The target is the HRDC domain of the RecQ-like DNA helicase BLM from Gallus gallus.

Target sequence: EEMVKKCLGELTDTCKTLGKIFDVHYFNIFSTSTLKKIAETLSSDAEVLLQIDGVTEDKLEKYGAEIIKVMDKYSEWTTPE

Starting antibody Fv, with heavy (HC) and light (LC) chains each numbered sequentially: VH: QVQLVQSGAEVKKPGASVKVSCKASGYTFTSLEMHWVRQAPGQGLEWMGYIDPSNGDIKYNEKFRGKATMTSDTSASTAYMELSSLRSDDTAVYYCARESEDIYGMAYWGQGTTVTVSS VL: DIVMTQSPSTLSASVGDRVTITCKASQDIENFLAWYQQKPGKAPKLLISDATKLASGVPSRFSGSGSGTEFTLTISSLQPDDFATYFCQQAYGRTETFGQGTKLEIK

All structures and binding outcomes described here come from computation, not measurement.

Step 1 combines HC E33Y/I103L with LC R94I, and predicted binding is about unchanged. HC Y33 trades the glutamate's hydrogen bond to target H25 for packing against target K16 and Y26. LC I94 lies against target K20, D23 and V24 as the arginine does, adding a backbone hydrogen bond to D23, while HC 103 still only grazes target F27. Contacts gained and lost elsewhere may cancel. The starting design remains the template, the running best on which swaps are made.

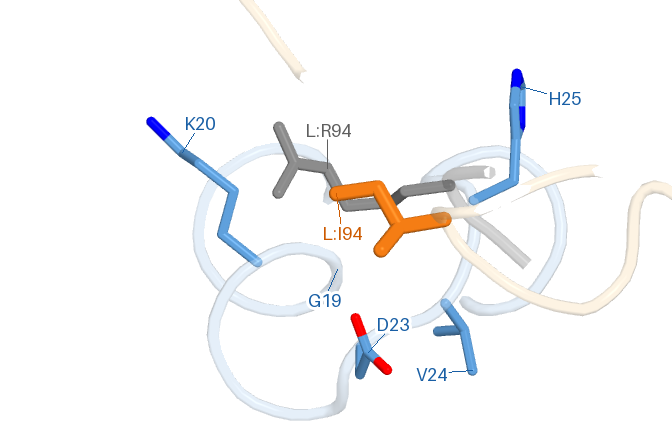
LC R94I beside target K20, D23 and V24, with the old side chain gray, the new one orange and target residues blue. Dashes in these pictures mark polar contacts in a single prediction; some don't hold up in repeat predictions, and the text doesn't count them.

Step 2, HC D57Y/I103Y, is predicted to weaken binding. It removes the salt bridge from HC D57 to target K20 and enlarges a residue that only brushes target F27. The variant cannot be placed reliably on the target, so what either tyrosine does is unknown.

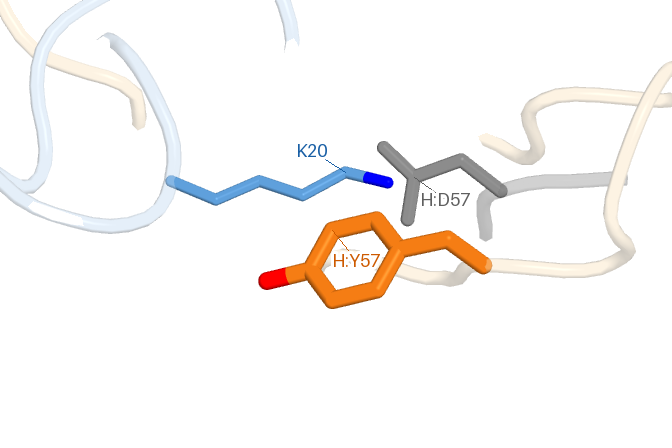
HC D57Y next to target K20.

In step 3, HC N55D/E99D is predicted to be harmless but no improvement. HC 55 goes from skimming target K16 to a salt bridge with target K20, and the shorter acid at HC 99 hydrogen-bonds to target H25 instead of Y26. Losses elsewhere, including LC Y92 against target V24, may offset the new charge pairing. The template stays.

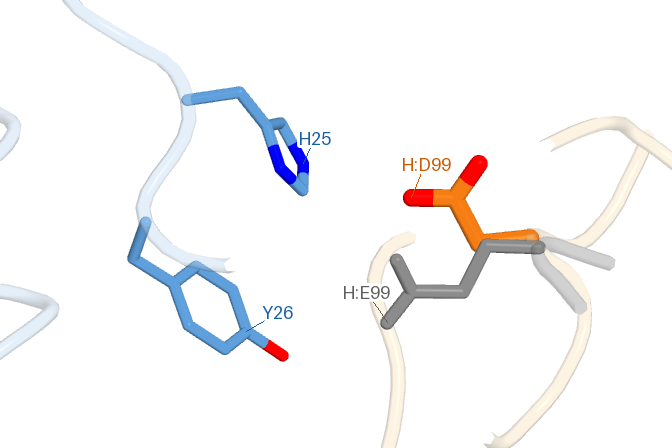
HC E99D with target H25 and Y26.

Step 4 makes HC I103M/Y104V, a predicted gain. HC Y104 rests on target F27 and hydrogen-bonds to target N28 and the backbone of both, whereas the valine has no stable contact. HC M103 stays at the fringe of target F27. These contacts do not explain the gain, but they suggest that the tyrosine's hydrogen bonds are dispensable. This design becomes the template.

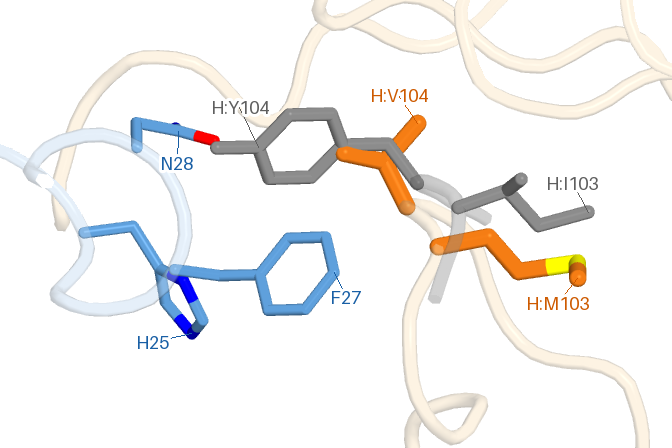
HC I103M/Y104V near target H25, F27 and N28.

Step 5, HC E33Y/D57Y/M103Y, is expected to enhance affinity slightly. HC Y33 gives up a hydrogen bond to target H25 but spreads across K16, H25 and Y26, whose lysine stem and rings plausibly suit an aromatic partner. HC Y57 keeps the packing on target K20, and HC Y103 reaches target S33. HC Y50 and K59 gain contacts with target H25 and D23 respectively, while HC D52 and S54 lose their polar links to target K16, perhaps limiting the benefit. All three swaps enter the template.

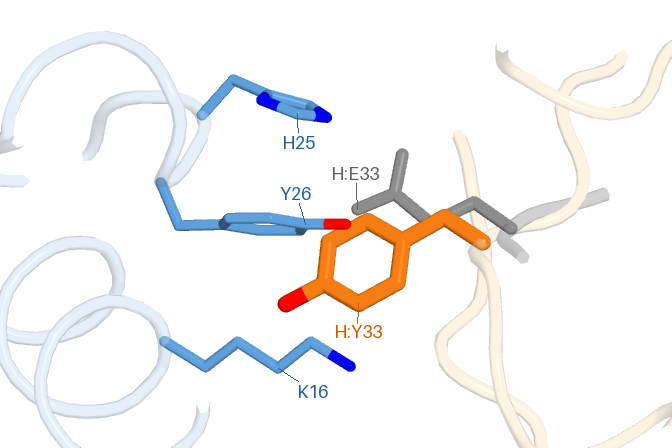
HC E33Y among target K16, H25 and Y26.

Step 6 pairs HC E99S with LC F32H/E96H and gives a predicted loss. The serine drops the glutamate's hydrogen bonds to target H25 and Y26. LC H32 gains a hydrogen bond to target N28 but loses the phenylalanine's contact with target F27, and LC H96 settles against target H25. The binder also shifts, undoing the contacts just gained by HC Y50 and K59, so no single cause stands out.

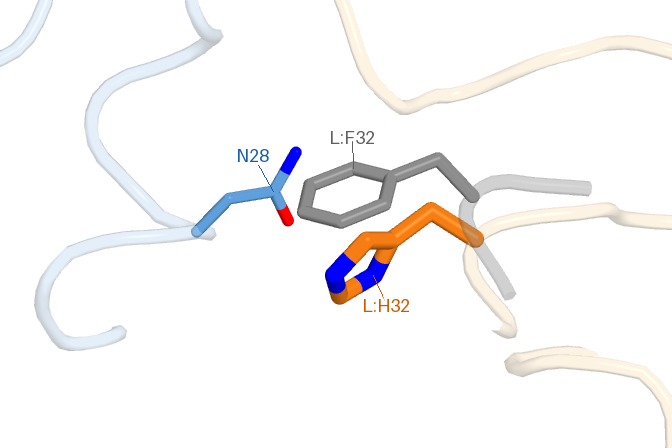
LC F32H at target N28, with the old binder overlaid on the new pose.

For step 7, HC E99D/D102E plus LC R94F is predicted to be very harmful. In the template, HC E99 hydrogen-bonds to target H25 and Y26, HC D102 pairs with target K36, and LC R94 pairs with target D23. The swaps alter the reach of both acids and remove the arginine's charge. No dependable pose emerges to show which matters most.

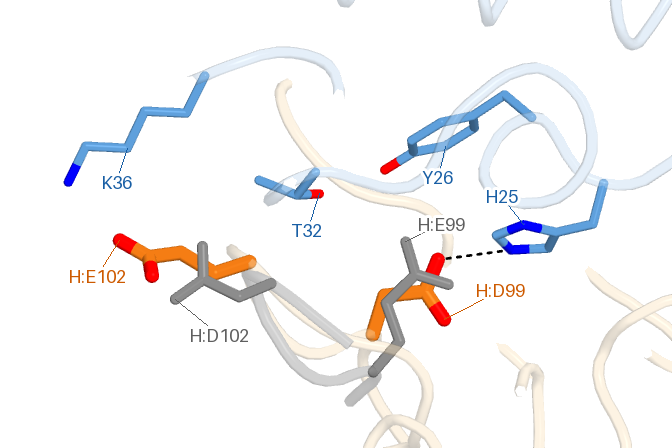
HC E99D/D102E with target H25, Y26, T32 and K36.

HC S31L/Y33S/K59N, step 8, is expected to reduce affinity sharply. HC S31 hardly meets target K16, but the other positions are well engaged. Serine removes the HC 33 ring covering target K16, H25 and Y26, and asparagine cannot reproduce the salt bridge from HC K59 to target D23. These are plausible causes only, since the variant's placement is uncertain.

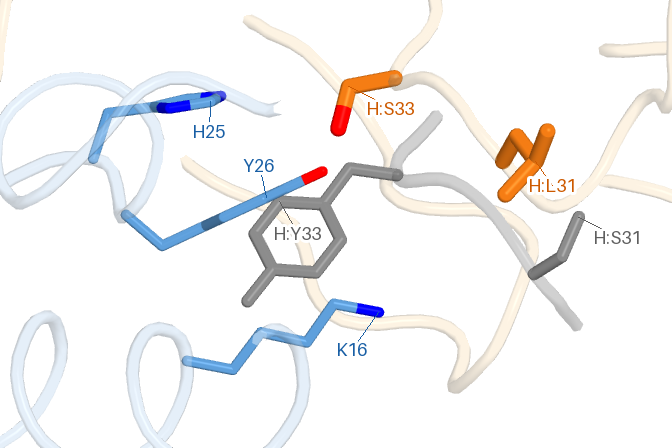
HC S31L/Y33S near target K16, H25 and Y26.

Step 9 joins HC Y33G/E99D to LC R94Y, for a large predicted loss. Glycine leaves no side chain to cover target K16, H25 and Y26, the acid facing H25 and Y26 is shortened, and LC Y94 has no charge to offer target D23. The model settles on no clear binding arrangement.

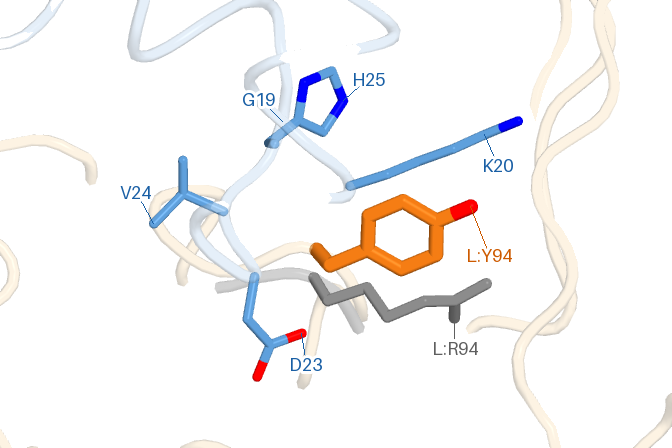
LC R94Y near target K20, D23 and V24, with the old binder superposed on the new pose.

In step 10, LC A91G/R94F/E96T is predicted to weaken binding greatly. LC A91 hydrogen-bonds to target N28 through its backbone, which glycine could make more flexible, and LC E96 only skims target H25. The salt bridge from LC R94 to target D23 is again removed. Without a trustworthy pose, its role remains an inference.

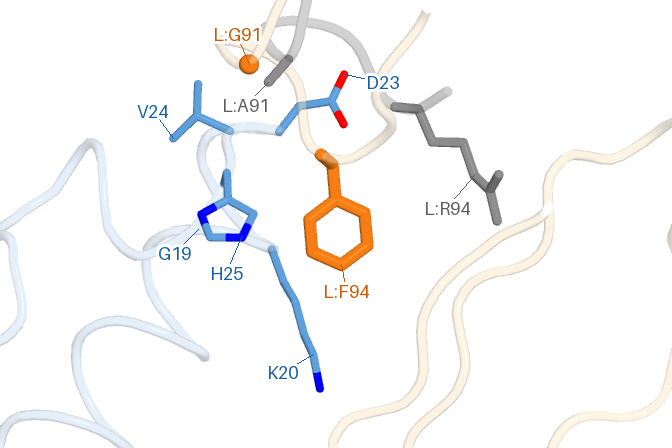
LC A91G/R94F near target D23, V24 and H25, with the old binder overlaid on the new pose.

Step 11, HC Y50W/Y57W/D102H, is expected to reduce affinity. The tryptophans cover more surface: HC W50 adds target V24 to H25, and HC W57 adds target G19 and D23 to K20. However, HC H102 loses the salt bridge to target K36, and the HC E101 backbone lets go of target T32. Broader packing apparently does not make up for these polar contacts, though the tryptophans could carry a cost themselves.

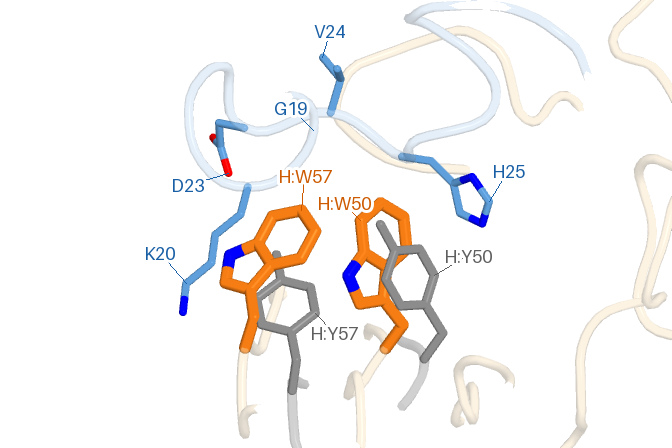
HC Y50W/Y57W against target G19, K20, D23, V24 and H25.

Step 12 takes HC E99D with LC R94F, and the predicted loss is large. No reliable pose is found, as in step 7, even though HC D102 is now untouched. Because HC E99D is tolerated in step 3, suspicion falls on removing the LC R94 salt bridge to target D23. Isoleucine passes at LC 94 in step 1, but the arginine it replaces there has no such bridge.

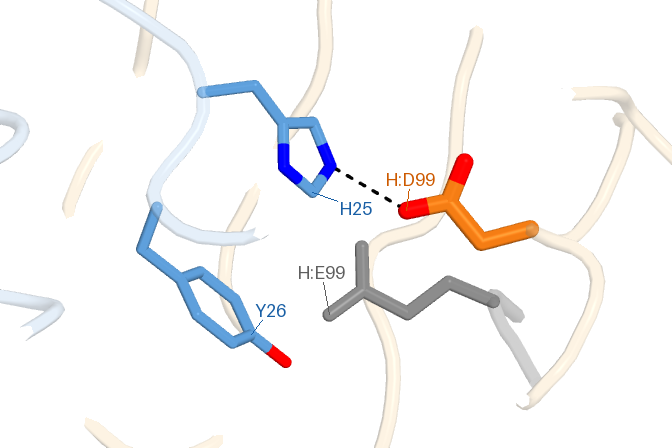
HC E99D facing target H25 and Y26.

With HC E99D/Y103G, step 13 is predicted to be harmful, though with some doubt. HC D99 keeps the hydrogen bond to target H25 but not Y26, and glycine gives up the tyrosine's packing on target S33. Neighboring HC E101 and D102 lose their links to target T32 and K36, possibly because glycine loosens the loop.

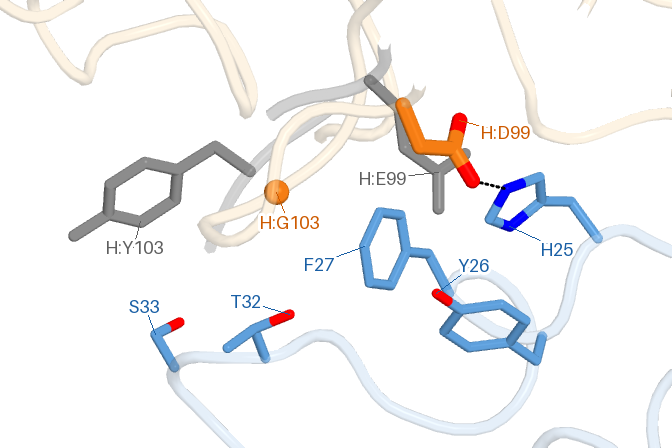
HC E99D/Y103G with target H25, Y26, F27, T32 and S33.

Step 14 combines HC E99D/V104F with LC Y92K and is predicted to strengthen binding. HC D99 again holds target H25 and releases Y26. Like the residues they replace, HC F104 only grazes target F27, and LC K92 target V24 and N28. The visible gains lie elsewhere: HC D52 recovers its salt bridge to target K16, and HC Y103 hydrogen-bonds to target S33. The benefit may therefore be indirect, and no swap can be credited alone. All three pass into the template.

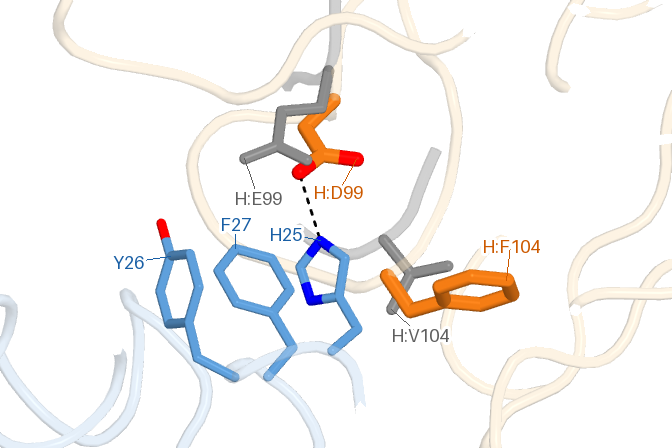
HC E99D/V104F beside target H25, Y26 and F27.

Step 15, HC Y33E with LC K92Y, is expected to reduce affinity severely. Both swaps restore starting residues, yet the binder now has no well-defined placement. LC K92 makes little contact, so replacing the ring on target K16, H25 and Y26 with an acid seems the likelier cause. A residue that serves in one background need not serve in another.

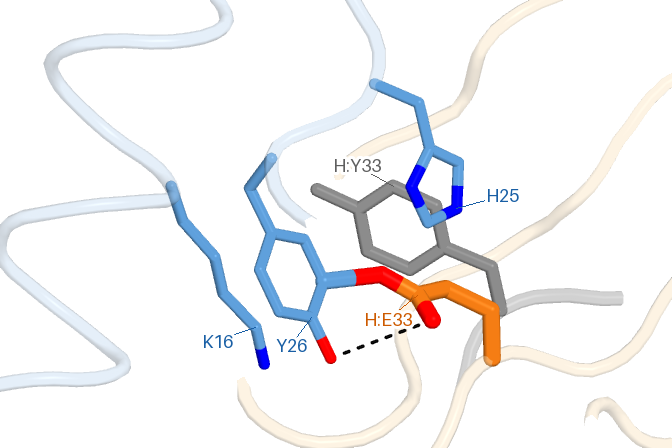
HC Y33E at target K16, H25 and Y26.

In step 17's predecessor, step 16, HC Y50S with LC K92T/E96N brings a large predicted loss. Serine removes the HC ring lying against target H25. Both LC swaps remove charges at the margin of the interface, near target V24, H25 and N28. The lost packing is a reasonable suspect, but the modelled complex is too uncertain to confirm it.

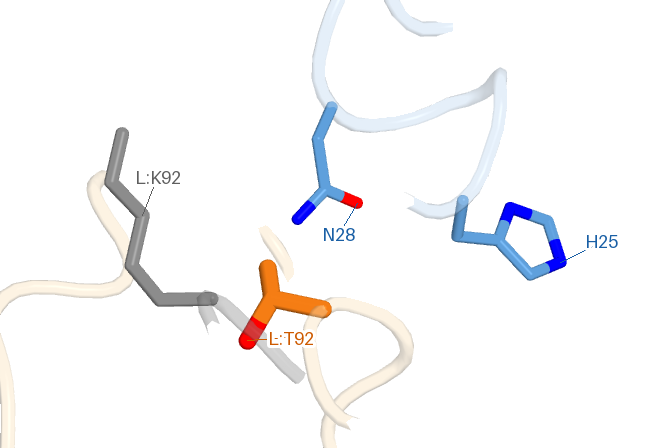
LC K92T near target H25 and N28.

Step 17 makes HC Y33H/E101N and LC F32T, which together are predicted to be very harmful. Histidine offers target K16, H25 and Y26 a smaller, more polar ring, and threonine removes the aromatic face on target N28. HC E101 binds target T32 through its backbone, so its side chain's role is unclear. There is no credible pose to separate these effects.

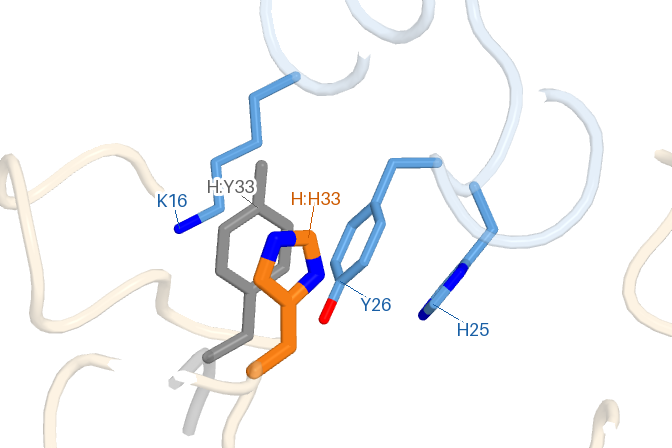
HC Y33H beside target K16, H25 and Y26.

Step 18, HC Y57F with LC R94Y, is predicted to weaken binding greatly. HC F57 still rests on target K20. LC Y94 still touches target D23 but cannot form the salt bridge, and the bridges from HC K59 to target D23 and HC D52 to target K16 also disappear. With packing preserved at both swapped positions, lost charge pairing is the likelier explanation.

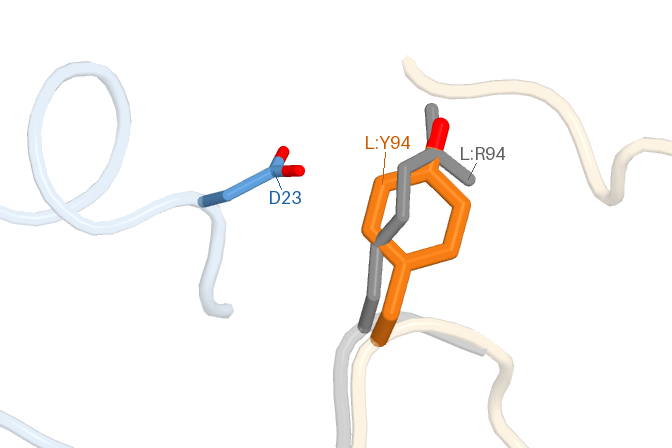
LC R94Y next to target D23.

The best design overall is the template from step 14, carrying HC E33Y/D57Y/E99D/I103Y/Y104F and LC Y92K. It is predicted to bind far better than the start, and its interface is modelled with moderate confidence.

Final sequence: VH: QVQLVQSGAEVKKPGASVKVSCKASGYTFTSLYMHWVRQAPGQGLEWMGYIDPSNGYIKYNEKFRGKATMTSDTSASTAYMELSSLRSDDTAVYYCARDSEDYFGMAYWGQGTTVTVSS VL: DIVMTQSPSTLSASVGDRVTITCKASQDIENFLAWYQQKPGKAPKLLISDATKLASGVPSRFSGSGSGTEFTLTISSLQPDDFATYFCQQAKGRTETFGQGTKLEIK

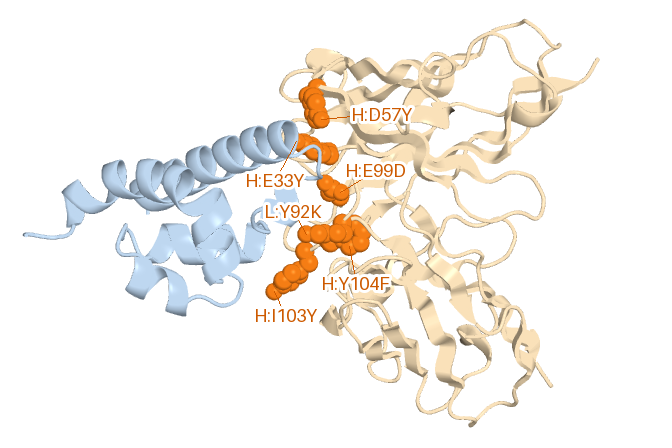
The whole final complex, with the target pale blue, the binder pale orange and side chains that differ from the start as orange spheres.

Against this target, the predictions favor aromatic packing combined with matched charges. Tyrosines at HC 33, 50 and 57 cover target K16, K20, H25 and Y26, while LC F32 and the LC A91 backbone meet target N28. Positive side chains at LC 94 and HC 59 pair with target D23, and aspartates at HC 52 and 102 pair with target K16 and K36. An acid at HC 99 hydrogen-bonds to target H25, and the HC E101 backbone and HC Y103 engage target T32 and S33.

The predictions disfavor an uncharged aromatic at LC 94, smaller replacements for the rings at HC 33, HC 50 and LC 32, and loss of the acids at HC 99 and 102. Each of these lessons comes from swaps made in combination, and extra contacts alone do not reliably signal stronger predicted binding.